Q: What are the target and the starting binder?

A: The target is an rRNA adenine N(6)-methyltransferase from flowering plants (Mesangiospermae), possibly just one domain: MVNLINSLFQDEAALRLANASIQTPEYRPINVFVNFYSEPEYKFKVERANFFPQPTVDGGVIRFKIKDAGEYPPVSSNKSFFSMVNSAFNGKRKMLRKSLQHLYSSADIEAALTNIGLPPTARPSELMMDDFVRLHNYLGNV

The starting minibinder has 63 residues: MPIRPLISLLVDFAKEQEAETITINGQEYEVDDVEDTVDAVLNAEGFDEDSNELIVVIQPRRR

Backbone model:
């Protein structure tokens, strides 16, 4: 049996790790990275009544299915990929062509986004993990 | 296996959430220094580095 925790923020934190959808404020670099290494799954809520003393919020349990080394998305460099994703979310409201311009020209970013089927004005919240992989790999070839 | 980088991400996340502890595969760890916590998880008795599964519970500060 997994150990279960109750706290004001635990269930919300568990939901953010496992279930944050693209195009939501909850979608952050951690979601891209966790999906790169694993398949996270929110398993169940532990109701607050199961704890003593009883907390004000319920707890949450997450299972991570870890990918084998050969199952990783094919990126040329993990360090480069993670740096790009972190940069993409820096300045949260910026378009990728602006947030990544210290790594690649805006024209190259726009061309890469178009090539992978996304708007040249895309923001990081519009990209799934696989989209970031394709973006990174295209930009590594320019 | 990529288990160390994933554990590192989870411990960092717990620290960012101001959690005092993180529970991984039924064992509770204090979240102070990220690298020390990661080492404690990987060196825990019964930890299976070949497992394809982690069960994680994240707990904010109790106070």
């Amino acid at each position: 049996m997994v150990n279960l925790i109750n706290s004001l923020f635990q269930d919300e934190a568990a939901l953010r790790l496992a279930n944050a959808s693209i195009q939501t404020p909850e979608y952050r670099p951690i979601n891209v990275f966790v999906n790169f290494y694993s398949e996270p799954e929110y398993k169940f809520k532990v109701e607050r009544a199961n704890f003593f003393p009883q907390p004000t919020v319920d707890g949450g349990v997450i299972r991570f299915k870890i990918k084998d080394a050969g199952e990783y998305p094919p990126v040329s460099s993990n360090k480069s990929f993670f740096s790009m994703v972190n940069s993409a979310f820096n300045g949260k409201r910026k378009m990728l062509r602006k947030s990544l311009q210290h790594l690649y020209s805006s024209a190259d970013i726009e061309a890469a986004l178009t090539n992978i089927g996304l708007p040249p004005t895309a923001r990081p919240s519009e990209l799934m993990m696989d989209d970031f992989v394709r973006l990174h790999n295209y930009l590594g070839n320019v | 296996m990529p288990i160390r980088p994933l554990i590192s991400l989870l411990v960092d996340f717990a620290k960012e959430q101001e959690a005092e502890t993180i529970t991984i595969n039924g064992q509770e760890y204090e979240v102070d220094d990220v690298e020390d916590t990661v080492d404690a998880v990987l060196n825990a008795e019964g930890f299976d580095e070949d497992s394809n599964e982690l069960i994680v519970v994240i707990q904010p500060r109790r106070r």

Q: Where do they meet?

A: The binder's first helix lies against a largely hydrophobic surface that includes target L17, I30, F33, Y37 and F64. Its third strand and the preceding loop form backbone hydrogen bonds with target I62, F64 and I66. All structures here, and all gains or losses in binding, are computed rather than measured. Substitutions always refer to the binder.

Q: Imagine the starting design with I3->L + L10->E + Q17->I + L54->I. How does its affinity compare?

A: It is predicted to be lower, with no reliable binding pose. Binder I3, L10 and L54 originally rest against target F64 or I66, while Q17 grazes target A13 and R16. A charge beside target F64 is a plausible culprit, but this step cannot separate the substitutions.

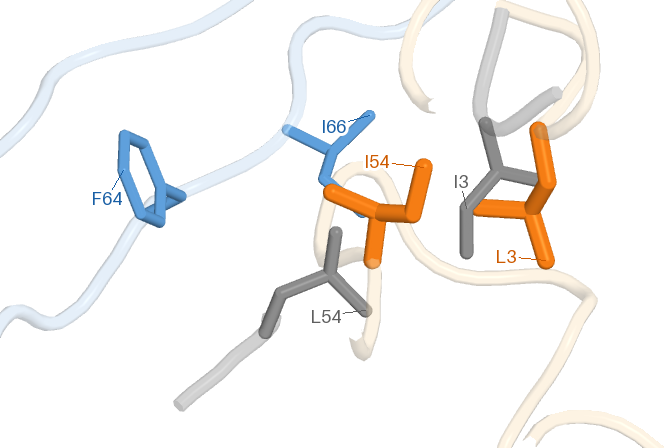
L54->I and I3->L overlaid on the earlier pose near target F64 and I66, with old side chains gray, new ones orange and target residues blue. Only one of the repeated predictions is pictured each time, with dashes for its possible hydrogen bonds; a bond that most other predictions lack is treated as absent in the text.

Q: Should L54->I alone be avoided?

A: Not necessarily; it is predicted to be neutral. Isoleucine in this strand position loses the contact with target I66 but keeps both the backbone hydrogen bond and the side-chain contact with target F64, which apparently suffices.

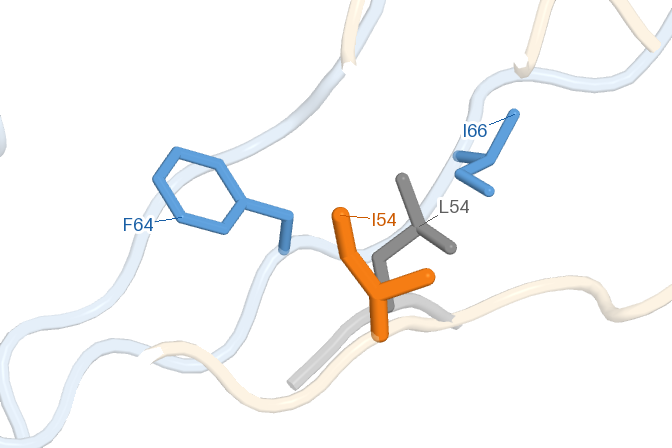
L54->I beside target F64 and I66.

Q: What does L10->K do to binding?

A: It severely impairs predicted binding. Leucine on the binder's helix sits against target F64, whereas with lysine no dependable pose emerges. Burying a charge against that aromatic ring is probably too costly.

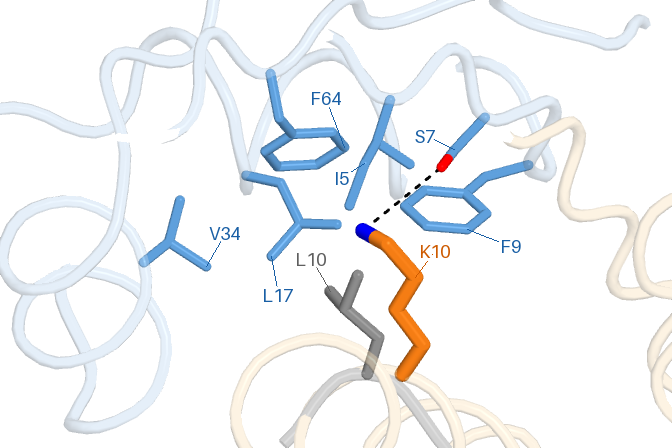
L10->K among target residues including L17, V34 and F64.

Q: How does a version with E53->Q compare?

A: Its predicted affinity is roughly unchanged. Binder E53, on the third strand, forms a salt bridge with target R63. Uncharged glutamine only brushes target R63 through I66, so the bridge seems dispensable here.

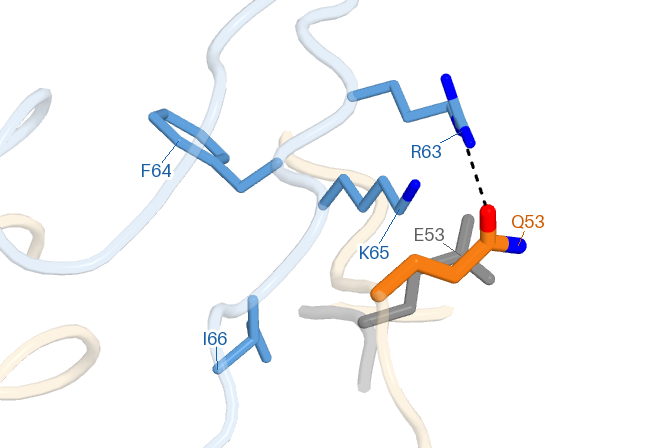
E53->Q near target R63, F64, K65 and I66.

Q: Should P2->D + I3->M + E53->Q + V57->M be avoided?

A: Not necessarily; the set is neutral in the predictions. Aspartate gives up binder P2's contacts with target Y37 and I66 and only skims Y72, while binder M3 and now M1 touch target I66. Binder Q53 lies against target R63, and M57 loses valine's faint contact with target G60. Losses and gains may offset each other. The starting design remains the current lead.

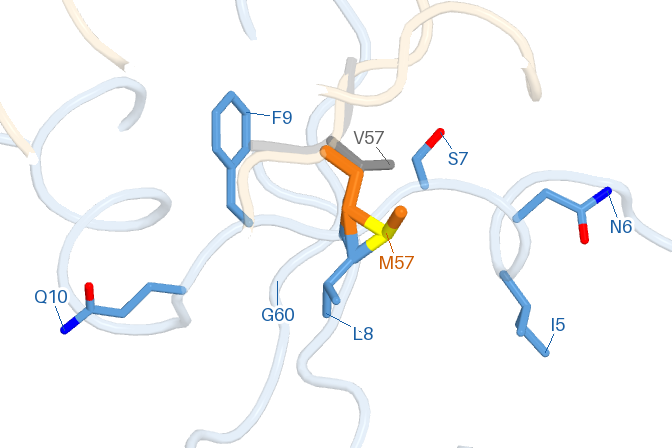
V57->M with target I5 through Q10 and G60.

Q: What is the effect of P2->I + L10->E + Q59->Y + P60->V?

A: Predicted binding falls sharply, and the binder cannot be placed reliably. In the current lead, P2 meets target Y37, I66 and Y72, L10 meets target F64, and P60 meets target Q10, while Q59 has no lasting partner. The charge at binder position 10 is again suspect, though not isolated.

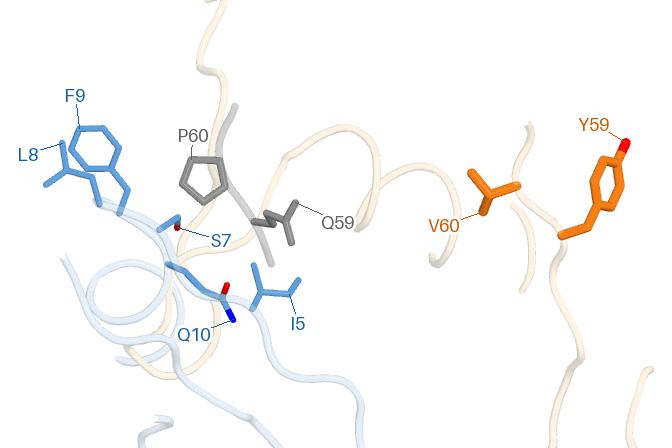
P60->V and Q59->Y overlaid on the earlier pose near target S7, L8, F9 and Q10.

Q: Imagine I3->T + N52->G + I58->L + R61->P. Where does affinity go?

A: It is predicted to rise, and this design becomes the current lead. Binder T3 still touches target I66, and G52 keeps the backbone hydrogen bond to it. Binder position 58 trades light contact with target Q10 and L17 for light contact with G60, and position 61 stays free. Binder P60 gains target P55, while E53 lies less closely against target R63. These small changes do not clearly explain the gain.

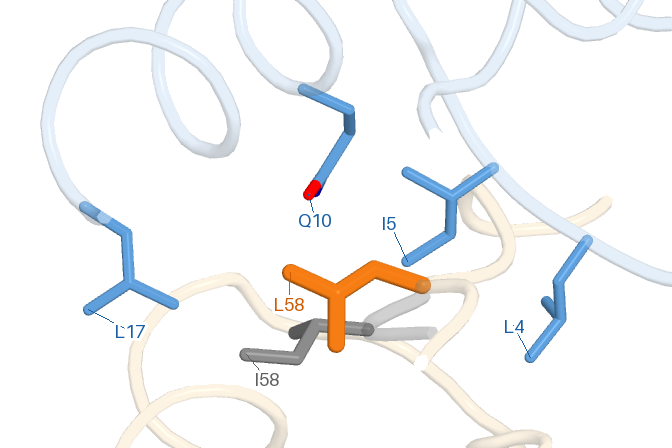
I58->L with target L4, I5, Q10 and L17.

Q: Should Q17->F be avoided?

A: Yes, predicted binding drops. Glutamine on the binder's helix touches target A13, and phenylalanine keeps that contact while adding target F9. The contacts do not account for the loss, though a polar side chain may better suit a spot near target R16.

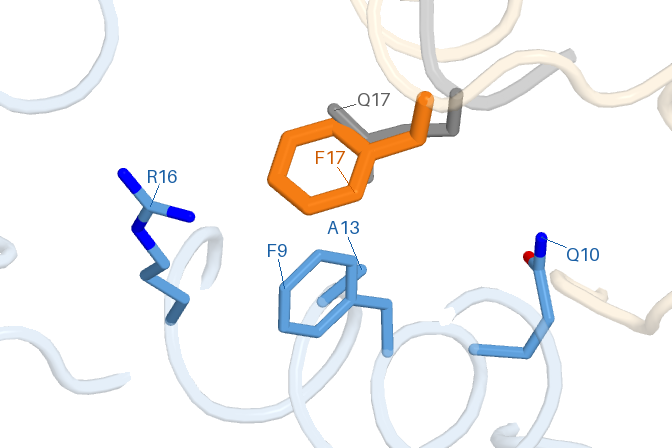
Q17->F near target F9, Q10, A13 and R16.

Q: What does L6->A + L9->E + E28->L + V56->P do?

A: It greatly weakens modelled binding and leaves no trustworthy pose. Binder L6 covers target Y37 and F64, L9 covers target I30, F33 and Y37, and V56 hydrogen-bonds to the backbone of target I62. Alanine removes hydrophobic bulk, glutamate adds charge, and proline lacks the backbone NH used in strand pairing, so any could contribute. Binder E28 has no stable target contact to lose.

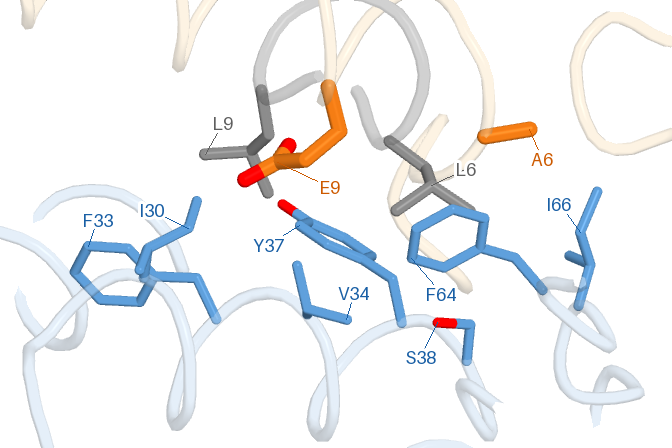
L9->E and L6->A overlaid on the earlier pose near target I30, F33, Y37 and F64.

Q: How does E53->D compare with the current lead?

A: Predicted affinity is comparable, although the binder moves. The shorter aspartate loses the salt bridge to target R63, and binder G52 and L54 lose their backbone hydrogen bonds. The helix gains contacts with target I5 and F9, which may compensate. The substitution is not kept.

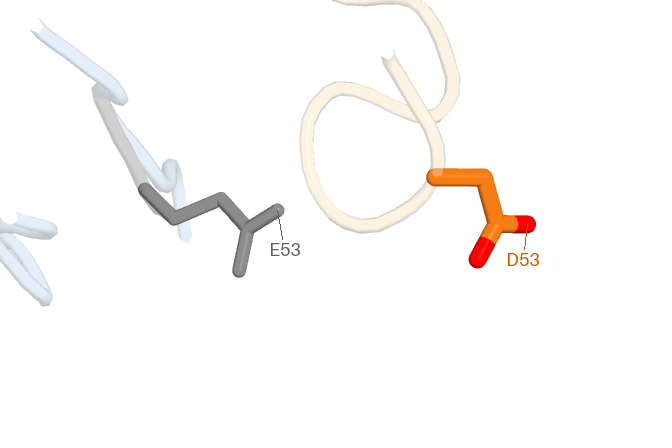
E53->D with the old binder overlaid on the new pose and no target residue close enough to draw.

Q: Should I22->Y + I55->Q + Q59->L be avoided?

A: Yes, binding is expected to drop. The pose shifts, with binder position 55 leaving target R63 for N6, and L59 adding target L8 to the existing F51 contact. Binder position 22 stays off the interface. The salt bridge and the backbone bonds to target F64 and I66 disappear, and new contacts near the target's N-terminus seemingly fail to make up for them.

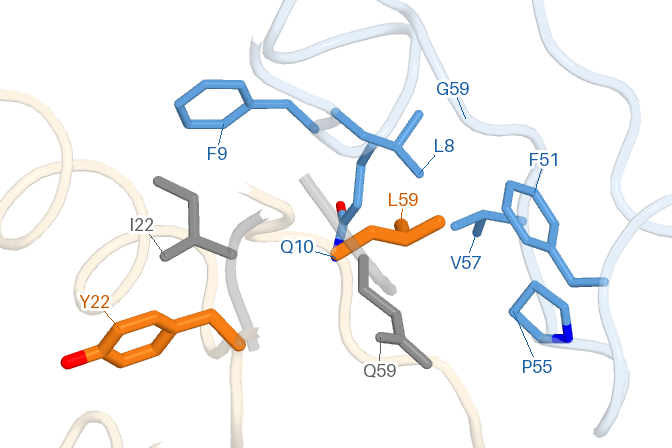
Q59->L and I22->Y, with target residues including L8, F51 and P55.

Q: What happens with L6->V + L10->N + L58->I + P60->K?

A: Predicted binding is badly impaired, with no credible pose. The current lead has L6 and L10 against target F64, L58 grazing target G60, and P60 against target P55. Shrinking one helix leucine and making the other polar probably undermines the hydrophobic interface, though the other substitutions may contribute.

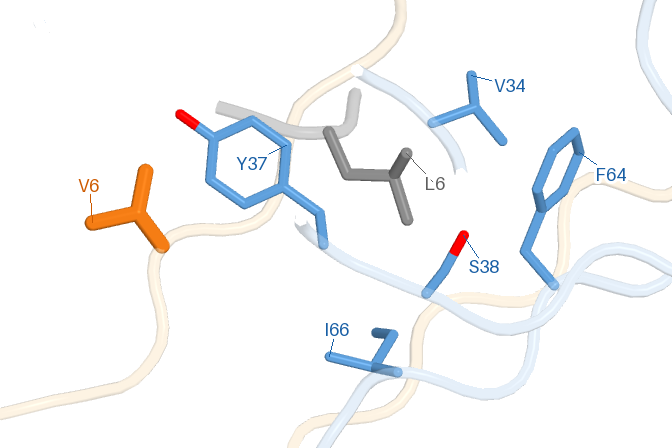
L6->V overlaid on the earlier pose near target V34, Y37, S38 and F64.

Q: Imagine a version differing only by L10->I. How does it compare?

A: Its predicted affinity is much higher, making it the current lead. Isoleucine still meets target F64, while binder L6 gains target V34 and S38, and binder L58 gains target L17. The side chain stays hydrophobic but branches closer to the backbone, which may let its neighbours settle more snugly.

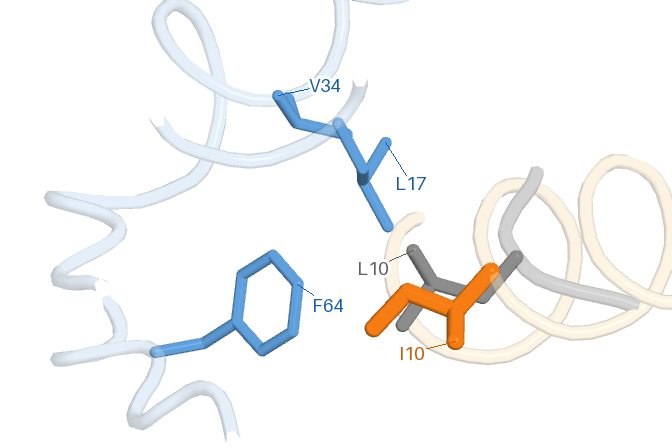
L10->I with target L17, V34 and F64.

Q: Should E53->A be avoided?

A: Yes, predicted binding drops steeply. The salt bridge to target R63 goes, the pose shifts, and binder L58 loses target L17. Since glutamine and aspartate also lose the bridge without a penalty in earlier leads, that alone is an incomplete explanation. A polar side chain may matter here, or this lead may be more sensitive.

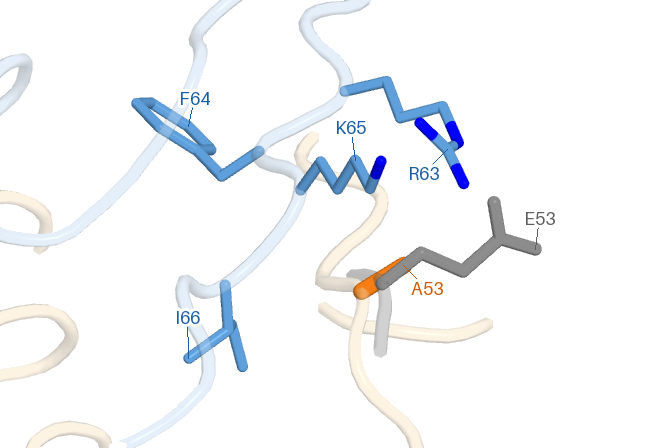
E53->A near target R63, F64, K65 and I66.

Q: What does V56->I + L58->I + P61->R do?

A: It strongly impairs predicted binding. In the current lead, V56 and L58 hydrogen-bond to the backbones of target I62 and G60. The isoleucines pair with target N6 and L8 instead, and binder G52 loses its bond to target I66. Binder R61 lacks proline's faint contact with target P55 and T56. The relocated strand appears less favorable, but no single substitution can be blamed.

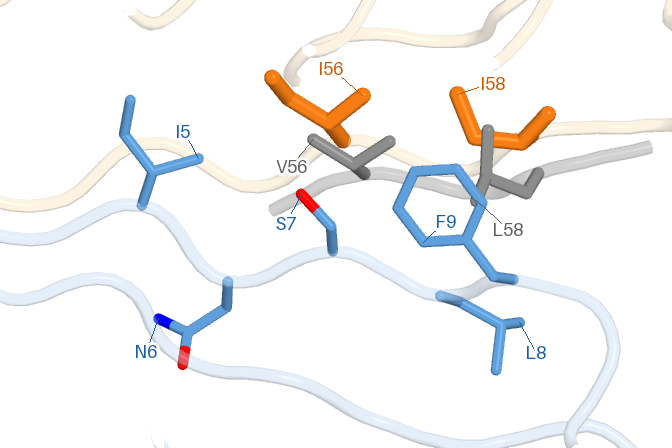
L58->I and V56->I near target I5 through F9, with the old binder overlaid on the new pose.

Q: How would Q17->F + V56->M + P60->D + R63->W compare?

A: Predicted affinity is much lower. Binder position 17 loses a hydrogen bond to target R16, and M56 pairs with target N6 and L8 instead of I62. Binder position 60 leaves the patch around target F51 and P55 to hydrogen-bond with Q10, while binder W63 spreads over that patch. Its broad contact apparently cannot offset the displaced strand and lost salt bridge.

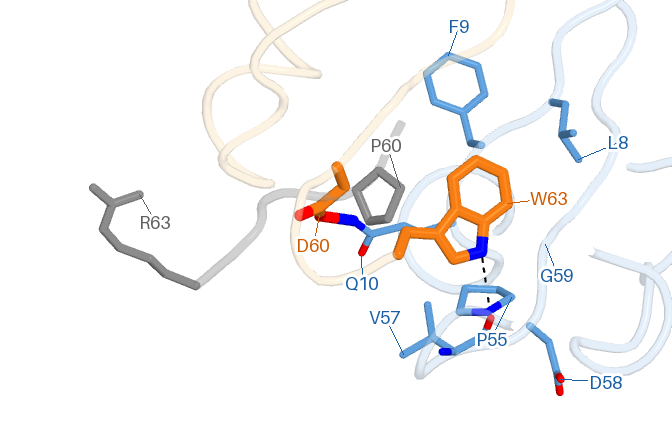
R63->W and P60->D near target L8, F9, Q10 and P55, with the old binder overlaid on the new pose.

Q: Should P5->D + F13->Y + P60->V be avoided?

A: No, the set boosts predicted binding and is carried forward. Binder D5 keeps the contact with target Y37 and adds a hydrogen bond to it. Binder Y13 retains phenylalanine's contacts with target A13, L17 and I30 while hydrogen-bonding to the A13 backbone. Binder position 60 moves from the patch around target P55 to A13. The added bonds may outweigh a new like-charge approach between binder R63 and target R16, but the credit belongs to the set.

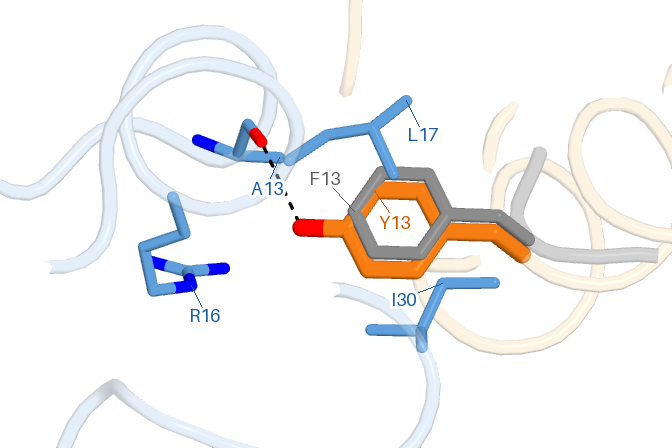
F13->Y with target A13, R16, L17 and I30.

Q: Which design is best overall?

A: That last one, which has a confidently modelled interface and is predicted to bind far better than the start. It carries I3->T + P5->D + L10->I + F13->Y + N52->G + I58->L + P60->V + R61->P: MPTRDLISLIVDYAKEQEAETITINGQEYEVDDVEDTVDAVLNAEGFDEDSGELIVVLQVPRR

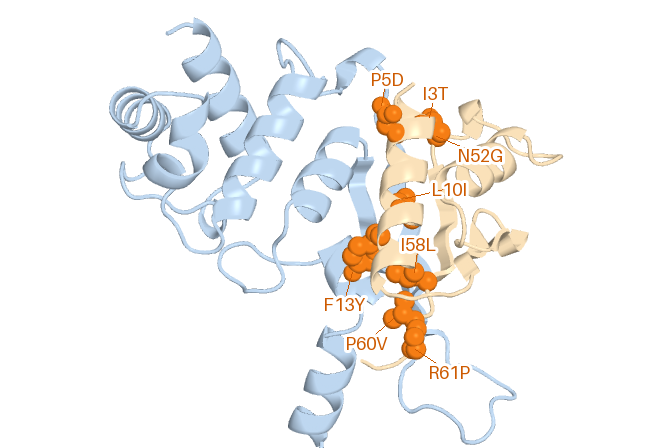
The final complex, with the target pale blue, the binder pale orange and side chains that differ from the start as orange spheres.

Q: What does this target want from a binder?

A: The predictions favor a hydrophobic helix face, with binder L6 and L9 covering target I30, F33, V34 and Y37, and isoleucine at binder position 10 against target F64. Around it, they favor hydrogen-bonding side chains: binder Q17 toward target R16 and, supported only as part of a set, D5 and Y13 toward target Y37 and A13.

They also favor backbone pairing of binder positions 52, 54, 56 and 58 with target I66, F64, I62 and G60. The best design has leucine, valine and leucine at the last three, with a polar E53 facing target R63.

They disfavor charged or polar residues at binder position 10, phenylalanine at 17, alanine at 53, and combinations that pull the strand toward the target's N-terminus, even when those bring new contacts.